The target is an NFACT RNA-binding domain-containing protein from a viral metagenome.

Target sequence: MYTEVFNGNYHIRLGKKQQENDNIIRTSPQTALWFHLKDFPSAHAVVTNIVKPGVYDKEVIIRAASLVKDNAKQGVNNLQKLSVNYLPIKNVKRTEIPGQVILTKTPKTIHI

Starting antibody Fv, numbered sequentially along each chain: VH: QVQLVQSGAEVKKPGSSVKVSCKVSGGSIRKGFTNWVRQAPGQGLEWMGRIIAQYGDTNYAQKFQGRVTITADESTSTAYMELSSLRSEDTAVYYCARMVNQSGFNIWGQGTMVTVSS VL: DIQMTQSPSSLSASVGDRVTITCQASQDIKFYLNWYQHKPGKAPNLLISDADTLHTGVPSRFSGSGSGTHFTFTISSLQPEDIATYYCQHDFNINLLTFGQGTKLEIK

Structure prediction before any mutation:
Amino acid sequence: MYTEVFNGNYHIRLGKKQQENDNIIRTSPQTALWFHLKDFPSAHAVVTNIVKPGVYDKEVIIRAASLVKDNAKQGVNNLQKLSVNYLPIKNVKRTEIPGQVILTKTPKTIHI
Amino acid sequence: QVQLVQSGAEVKKPGSSVKVSCKVSGGSIRKGFTNWVRQAPGQGLEWMGRIIAQYGDTNYAQKFQGRVTITADESTSTAYMELSSLRSEDTAVYYCARMVNQSGFNIWGQGTMVTVSS
Amino acid sequence: DIQMTQSPSSLSASVGDRVTITCQASQDIKFYLNWYQHKPGKAPNLLISDADTLHTGVPSRFSGSGSGTHFTFTISSLQPEDIATYYCQHDFNINLLTFGQGTKLEIK
Repeated sequence: MYTEVFNGNYHIRLGKKQQENDNIIRTSPQTALWFHLKDFPSAHAVVTNIVKPGVYDKEVIIRAASLVKDNAKQGVNNLQKLSVNYLPIKNVKRTEIPGQVILTKTPKTIHI
Repeated sequence: QVQLVQSGAEVKKPGSSVKVSCKVSGGSIRKGFTNWVRQAPGQGLEWMGRIIAQYGDTNYAQKFQGRVTITADESTSTAYMELSSLRSEDTAVYYCARMVNQSGFNIWGQGTMVTVSS
Repeated sequence: DIQMTQSPSSLSASVGDRVTITCQASQDIKFYLNWYQHKPGKAPNLLISDADTLHTGVPSRFSGSGSGTHFTFTISSLQPEDIATYYCQHDFNINLLTFGQGTKLEIK
């Protein structure tokens, strides 16, 4: 599992395999922001604001999306303008299949 | 449920070409990527190449470079594999397989038997 | 090119036996290894992804482990319906994917 403190007030966690991805979702606050590639298998990232829960700036969103892209499989991570979906953990439900989720709301998308 | 439906069996002469289709039913060919895998009689599974339909991006195994062309038509949600300059050794079952939002080829076509005989 | 070598090429075992198949990669592929079951006349079936992650609906007698260059696949108690050829396959780099040569499993 990769962890990072960003700008002093954000914790970013990124799963390296399917069980870590499930654990990140299960253990994250409902206000945390979840990130995943739109159209490909990818690591999952979750951002928590430890100072002001539920508040995220553009800079941390770009950082988390970049981490998801950079940790994608070889051959995916060098595609131009990859779409990364993000939305609060409260709208991300795990399924019976490890690492698979169902989104209960339309995610926001950033292109990097 | 997403399914991959392939075109029917073919009998070809050496030196000709074959084009096998793979239709994605109940899903989008834009997501993930589509692979072609073959199995000759008495042999193991052999990866031939793949396409990322959204980008038109292809890669082929070195063994098939110059003889294989993989394409996709997003409007019909169909991938194609064309193998040229056929030889008897190209007699095999050809599968399409997809990796979408999980690792591994979790969705496979039913296979297409291609027989190359003189 | 990443080469995948399976051992053994074939084996016979009795119902109830523990069966172990190994797969060796020619370079470090981290955990990016998948296991498939292939029965005659059917498409291959994904059993395990990412070295150790069981697909939903796959019986719990199947398991996988390993990382780097050495991986194992285990059937804890062999059943008659497990007669098949088993393949390992890496997806470390989606521009070049490789299957192992296969392991043919028979019941004796």

None of these antibodies has been made or tested, and all structures and binding effects are predictions.

What does heavy-chain M99→D / light-chain F92→S do to target engagement? It probably weakens it greatly. M99, in CDR-H3, rests against target P41 and K73, whereas aspartate finds no stable partner. In CDR-L3, serine only grazes the target Q74 that F92 covered. Lost nonpolar surface may be the cost, though the two changes cannot be separated. The starting design remains the parent.

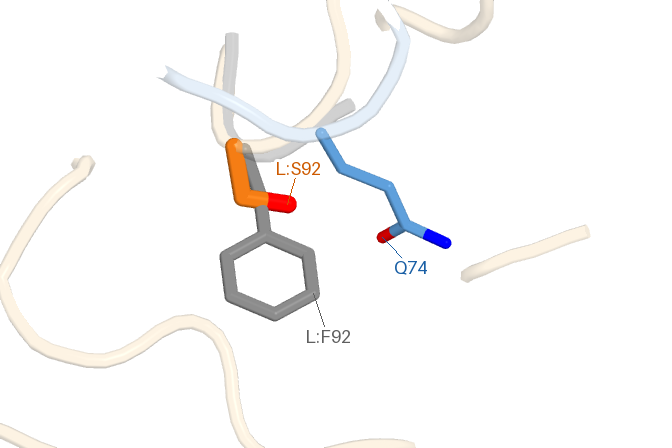
Light-chain F92→S beside target Q74, with the old side chain gray, the new one orange and target residues blue. Only one of the repeated predictions is pictured each time, with dashes for its possible hydrogen bonds; the text counts only contacts that most of the models share.

Does heavy-chain Q54→K / light-chain F92→Y enhance binding? Yes, it is predicted to. In CDR-H2, lysine turns a hydrogen bond with target D39 into a salt bridge and also bonds to target S83. Tyrosine keeps an aromatic ring against target Q74 and adds hydrogen bonds to it. Either the charge pairing or the added polar contacts could explain the gain. This candidate becomes the parent.

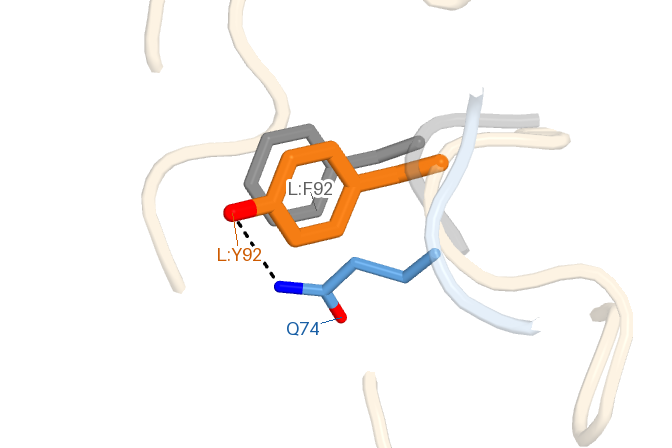
Light-chain F92→Y beside target Q74.

If the parent acquires light-chain A51→V / D52→F, which way does binding move? Probably nowhere. Position 51 of CDR-L2 has no lasting target contact with either side chain. Phenylalanine gives up D52's salt bridge to target K17 and makes nothing in its place, suggesting that this bridge contributes little. The parent is kept.

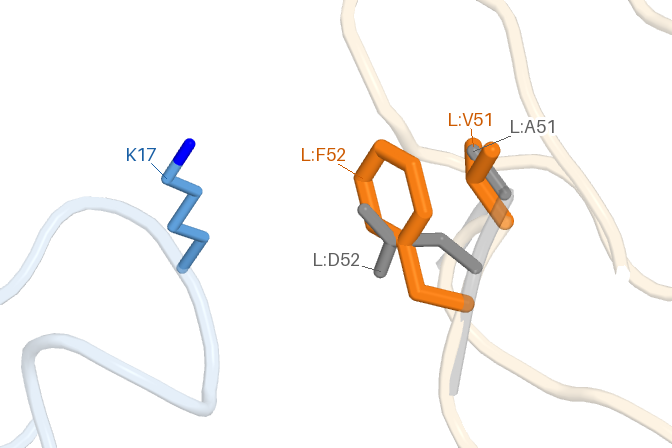
Light-chain A51→V / D52→F near target K17.

Does heavy-chain Y55→D / light-chain D91→S / Y92→L affect how the antibody binds? It seems to: predicted binding weakens sharply. In the parent, Y55 lies against the hydrophobic target residues F40 and L79, D91 pairs with target K73, and Y92 bonds to target Q74. The candidate cannot be placed reliably on the target, so its new contacts are unknown. Removing several supports together is a plausible cause, and the changes are dropped.

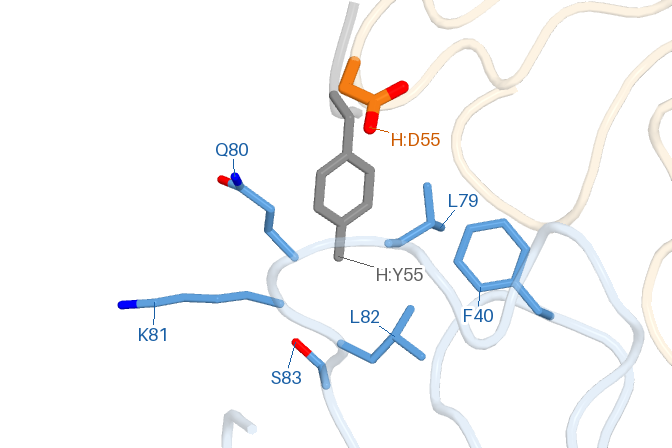
Heavy-chain Y55→D with target F40 and L79 through S83.

What follows for engagement from light-chain F31→V / Y32→F / I94→S? Probably a large loss. In CDR-L1, valine hardly reaches target K16 and K17, where F31 rested, and position 32 is marginal with either ring. Serine at 94 keeps the backbone bond to target Q74 and adds another hydrogen bond, but loses isoleucine's fit against target K73, G75 and V76. The polar gain apparently cannot repay the lost packing, and the parent stands.

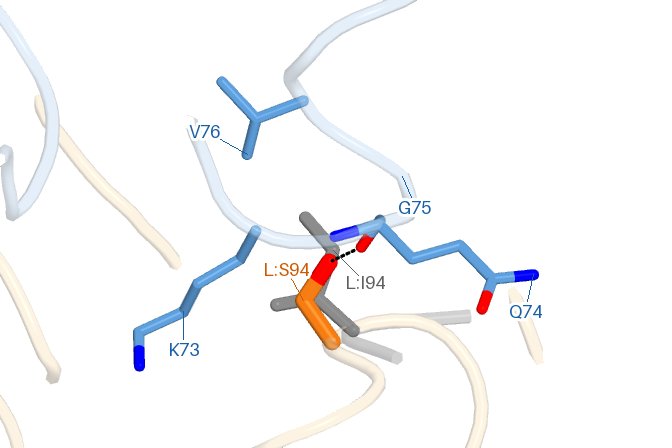
Light-chain I94→S with target K73 through V76.

Is binding enhanced by heavy-chain Q102→T / S103→Y / N106→G? Yes, according to the prediction. Among these CDR-H3 positions, 102 only skims the target and 106 stays clear, both before and after. Tyrosine at 103 trades serine's hydrogen bond to target K73 for one to the backbone of target P41, and lays its ring against both residues. Proline and the lysine stem suit an aromatic face, making Y103 the likeliest contributor. All three changes enter the parent.

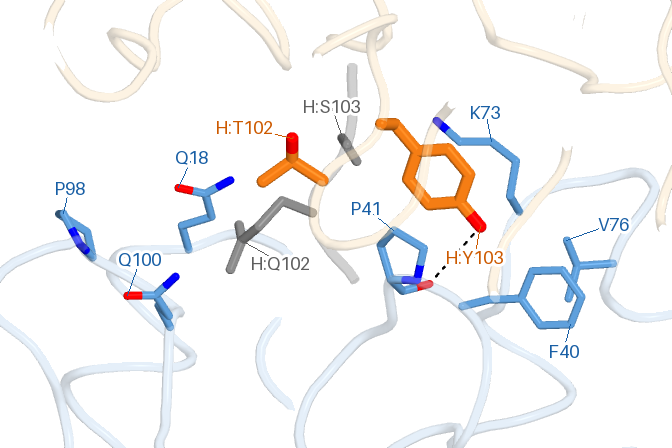
Heavy-chain Q102→T / S103→Y among target residues including Q18, P41 and K73.

Where does binding go if the parent takes heavy-chain Y103→S / light-chain Y92→W? Downward, most likely. Serine recovers its bond to target K73 but abandons the packing and the backbone bond to target P41. Tryptophan contacts target K73 and Q74 and hydrogen-bonds to the latter, so the contacts point more toward the missing heavy-chain ring. Neither change is kept.

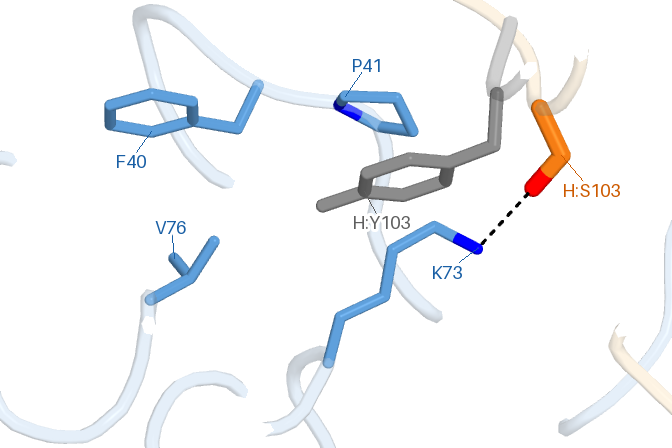
Heavy-chain Y103→S with target F40, P41, K73 and V76.

Does heavy-chain M99→H / light-chain T56→Y make a difference? It seems to: modelled binding improves. M99 no longer holds a steady contact in this parent, whereas histidine settles against target P41, and heavy-chain Y103 now also reaches target V76. Light-chain position 56, in CDR-L2, touches target I97 with either residue. A snugger fit around the proline may be the benefit, although tyrosine could contribute too. This candidate is the new parent.

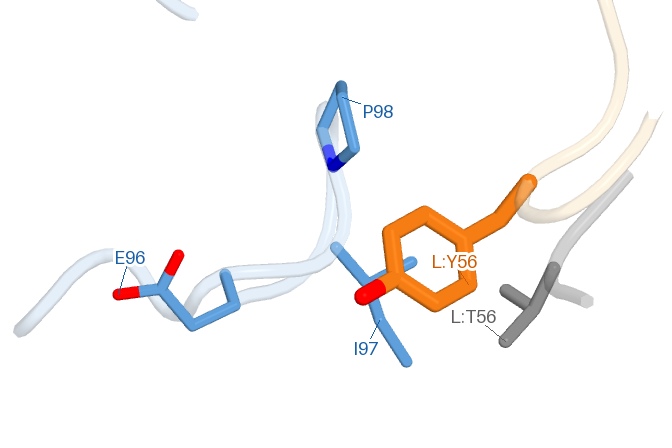
Light-chain T56→Y with target E96, I97 and P98.

What is the consequence of heavy-chain D57→V / light-chain D91→K? Probably much weaker engagement. Position 57, in CDR-H2, merely brushes target L79 in both forms. Lysine at 91 retains the backbone bond to target K73 but replaces the salt bridge with neighboring positive charges, and light-chain Y92 loses its hold on target Q74. Charge repulsion is the natural suspect. The parent is retained.

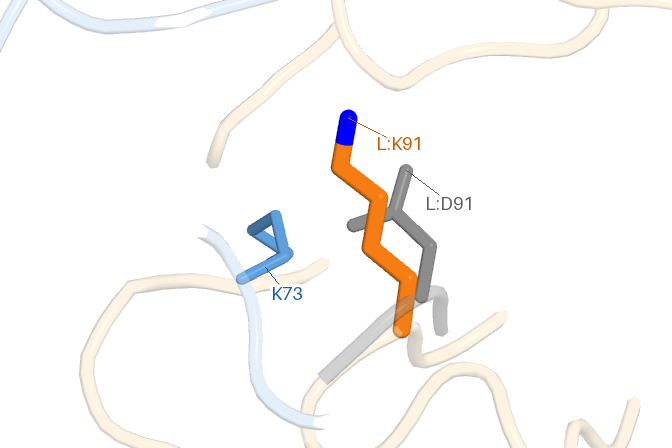
Light-chain D91→K beside target K73.

Does heavy-chain K31→R / Y103→S strengthen binding? No, it is expected to reduce it greatly. K31, in CDR-H1, bonds to the backbone of target K38 and leans on target D39. Arginine carries the same charge yet scarcely meets either. Serine at 103 again bonds to target K73 without covering target P41 or V76. Both sites lose contact, so both may share the cost, and the candidate is set aside.

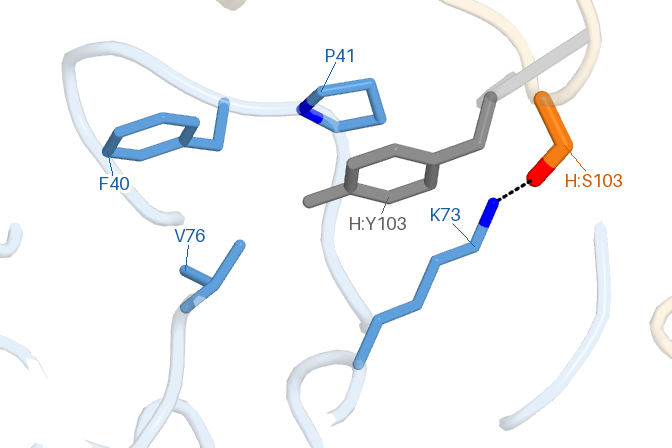
Heavy-chain Y103→S with target F40, P41, K73 and V76.

Suppose the parent gains heavy-chain V100→L / N101→S: which way does binding move? It probably stays flat. Valine and leucine both sit at the fringe of target P41. Serine gives up N101's contact with target Q100 and only grazes the proline. These CDR-H3 side chains appear peripheral, and the parent stays.

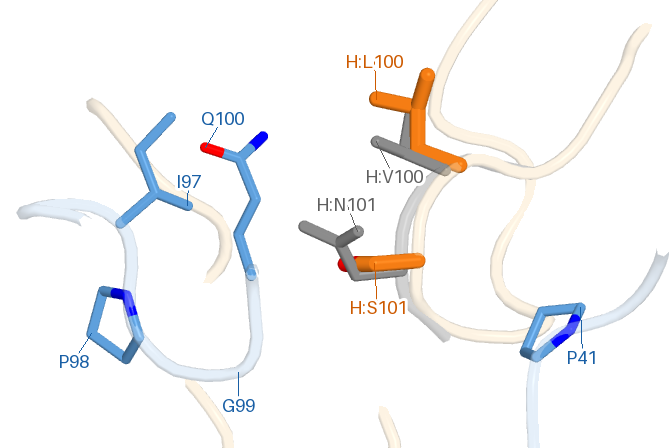
Heavy-chain V100→L / N101→S with target P41 and I97 through Q100.

Is binding affected by light-chain T53→L / Y56→F / D91→Q? Apparently so: it weakens in the model. Leucine, in CDR-L2, makes fuller contact with target Q18, and phenylalanine still meets target I97. Glutamine keeps the backbone bond to target K73 but cannot form a salt bridge, and nearby contacts from light-chain Y92 and I94 loosen. As with lysine at 91, losing the negative charge is a likely explanation. The changes are not adopted.

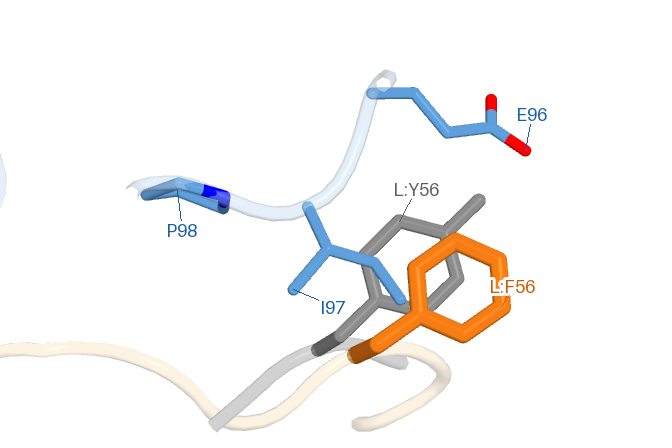
Light-chain Y56→F with target E96, I97 and P98.

How does engagement respond to light-chain Y56→Q / Y92→L? There is probably no real difference. Glutamine packs against target I97, as threonine, tyrosine and phenylalanine do. Leucine gives up Y92's hydrogen bond and close contact with target Q74 at no evident cost. Neither position seems to require a ring, and the parent carries on.

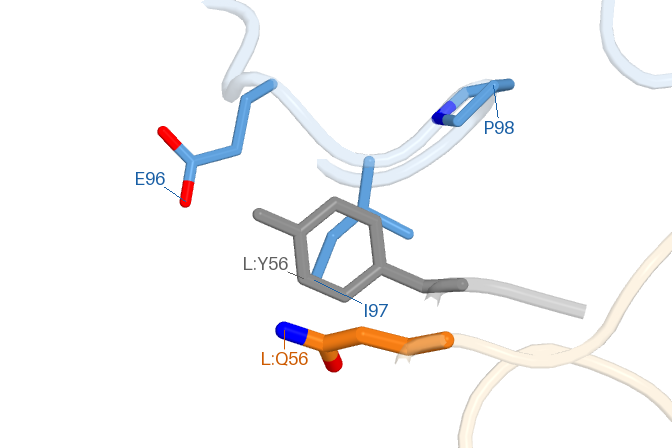
Light-chain Y56→Q with target E96, I97 and P98.

Does heavy-chain Y55→R / light-chain Y32→R improve binding? No, the prediction is a steep decline. Arginine at 55 touches target L79 and bonds to the backbone of target Q80, but loses target F40. At 32, arginine leaves target K73, which the tyrosine contacts in this parent, and just brushes target K16. Exchanging rings for positive charges may suit this hydrophobic, lysine-rich surface poorly. The parent is unchanged.

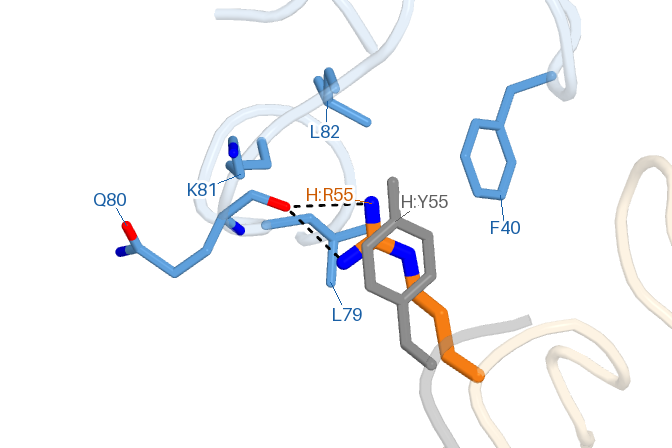
Heavy-chain Y55→R with target F40 and L79 through L82.

In which direction does heavy-chain H99→M / Y103→S move binding? Far downward, most likely. Methionine touches target P41, as histidine does, and reaches target K73 too. Serine bonds to target K73 but forfeits the tyrosine's backbone bond and broad packing, while light-chain D91 loses its own backbone bond to that lysine. Every candidate carrying Y103→S has declined, which implicates it, though it never appears alone. The parent keeps H99 and Y103.

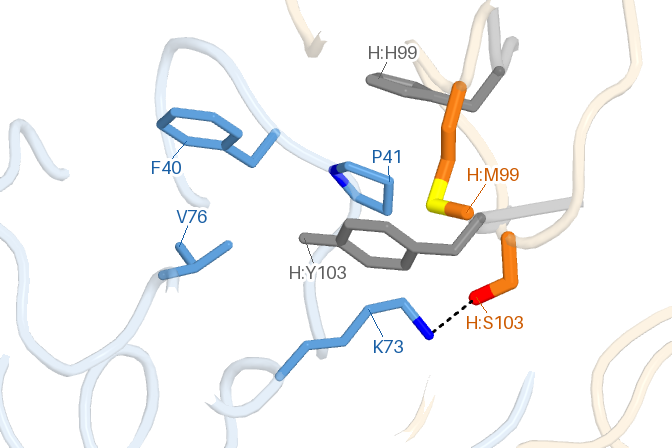
Heavy-chain H99→M / Y103→S with target F40, P41, K73 and V76.

Does heavy-chain Y103→M / light-chain I94→H alter binding? It seems to: computed binding weakens. Methionine stays against target P41 but loses the hydrogen bond and the reach to target K73 and V76. Histidine preserves most of I94's contacts but misses target G75, and light-chain Y92 slips off target Q74. Hydrophobic bulk alone may be too little to replace Y103, though histidine could share the blame. Neither change is carried forward.

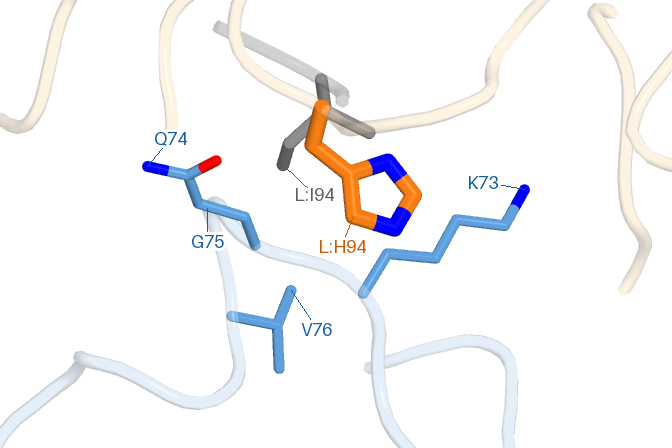
Light-chain I94→H with target K73 through V76.

The best design overall carries heavy-chain Q54→K / M99→H / Q102→T / S103→Y / N106→G and light-chain T56→Y / F92→Y. It is predicted to bind far better than the start, with a confidently modelled interface.

Final sequence: VH: QVQLVQSGAEVKKPGSSVKVSCKVSGGSIRKGFTNWVRQAPGQGLEWMGRIIAKYGDTNYAQKFQGRVTITADESTSTAYMELSSLRSEDTAVYYCARHVNTYGFGIWGQGTMVTVSS VL: DIQMTQSPSSLSASVGDRVTITCQASQDIKFYLNWYQHKPGKAPNLLISDADTLHYGVPSRFSGSGSGTHFTFTISSLQPEDIATYYCQHDYNINLLTFGQGTKLEIK

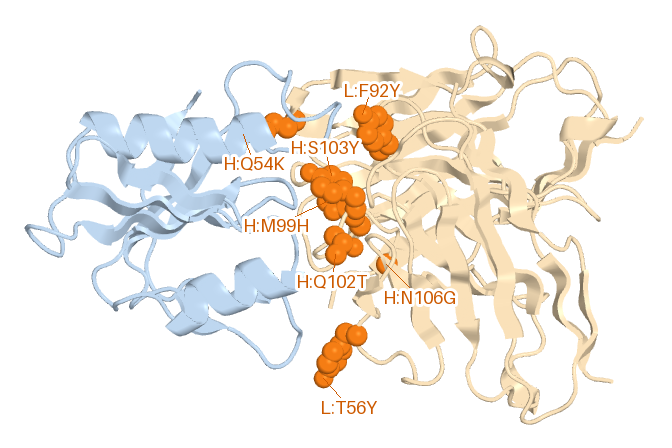
The final complex, with the target pale blue, the antibody pale orange and side chains that differ from the start as orange spheres.

The predictions favor a binder that covers the target loops at K38–P41 and K73–L79 with close packing and well-placed charges, although each preference is inferred from combined changes. The clearest is for tyrosine at heavy-chain 103, spanning target P41, K73 and V76 and bonding to the proline's backbone, with heavy-chain H99 alongside. Target K73 favors an acidic partner at light-chain 91, and target D39 is well served by lysines at heavy-chain 31 and 54. Target F40 and L79 suit the nonpolar surfaces of heavy-chain I52 and Y55, while light-chain I94 fits along target K73–V76 and bonds to the backbone of target Q74.

Light-chain 51, 52, 56 and 92 and heavy-chain 100 and 101 appear more forgiving. The predictions argue against shrinking heavy-chain Y103, neutralizing or reversing light-chain D91, and putting a charge at heavy-chain 55. They also discourage aspartate at heavy-chain 99, arginine at light-chain 32, and smaller side chains at light-chain 31 and 94.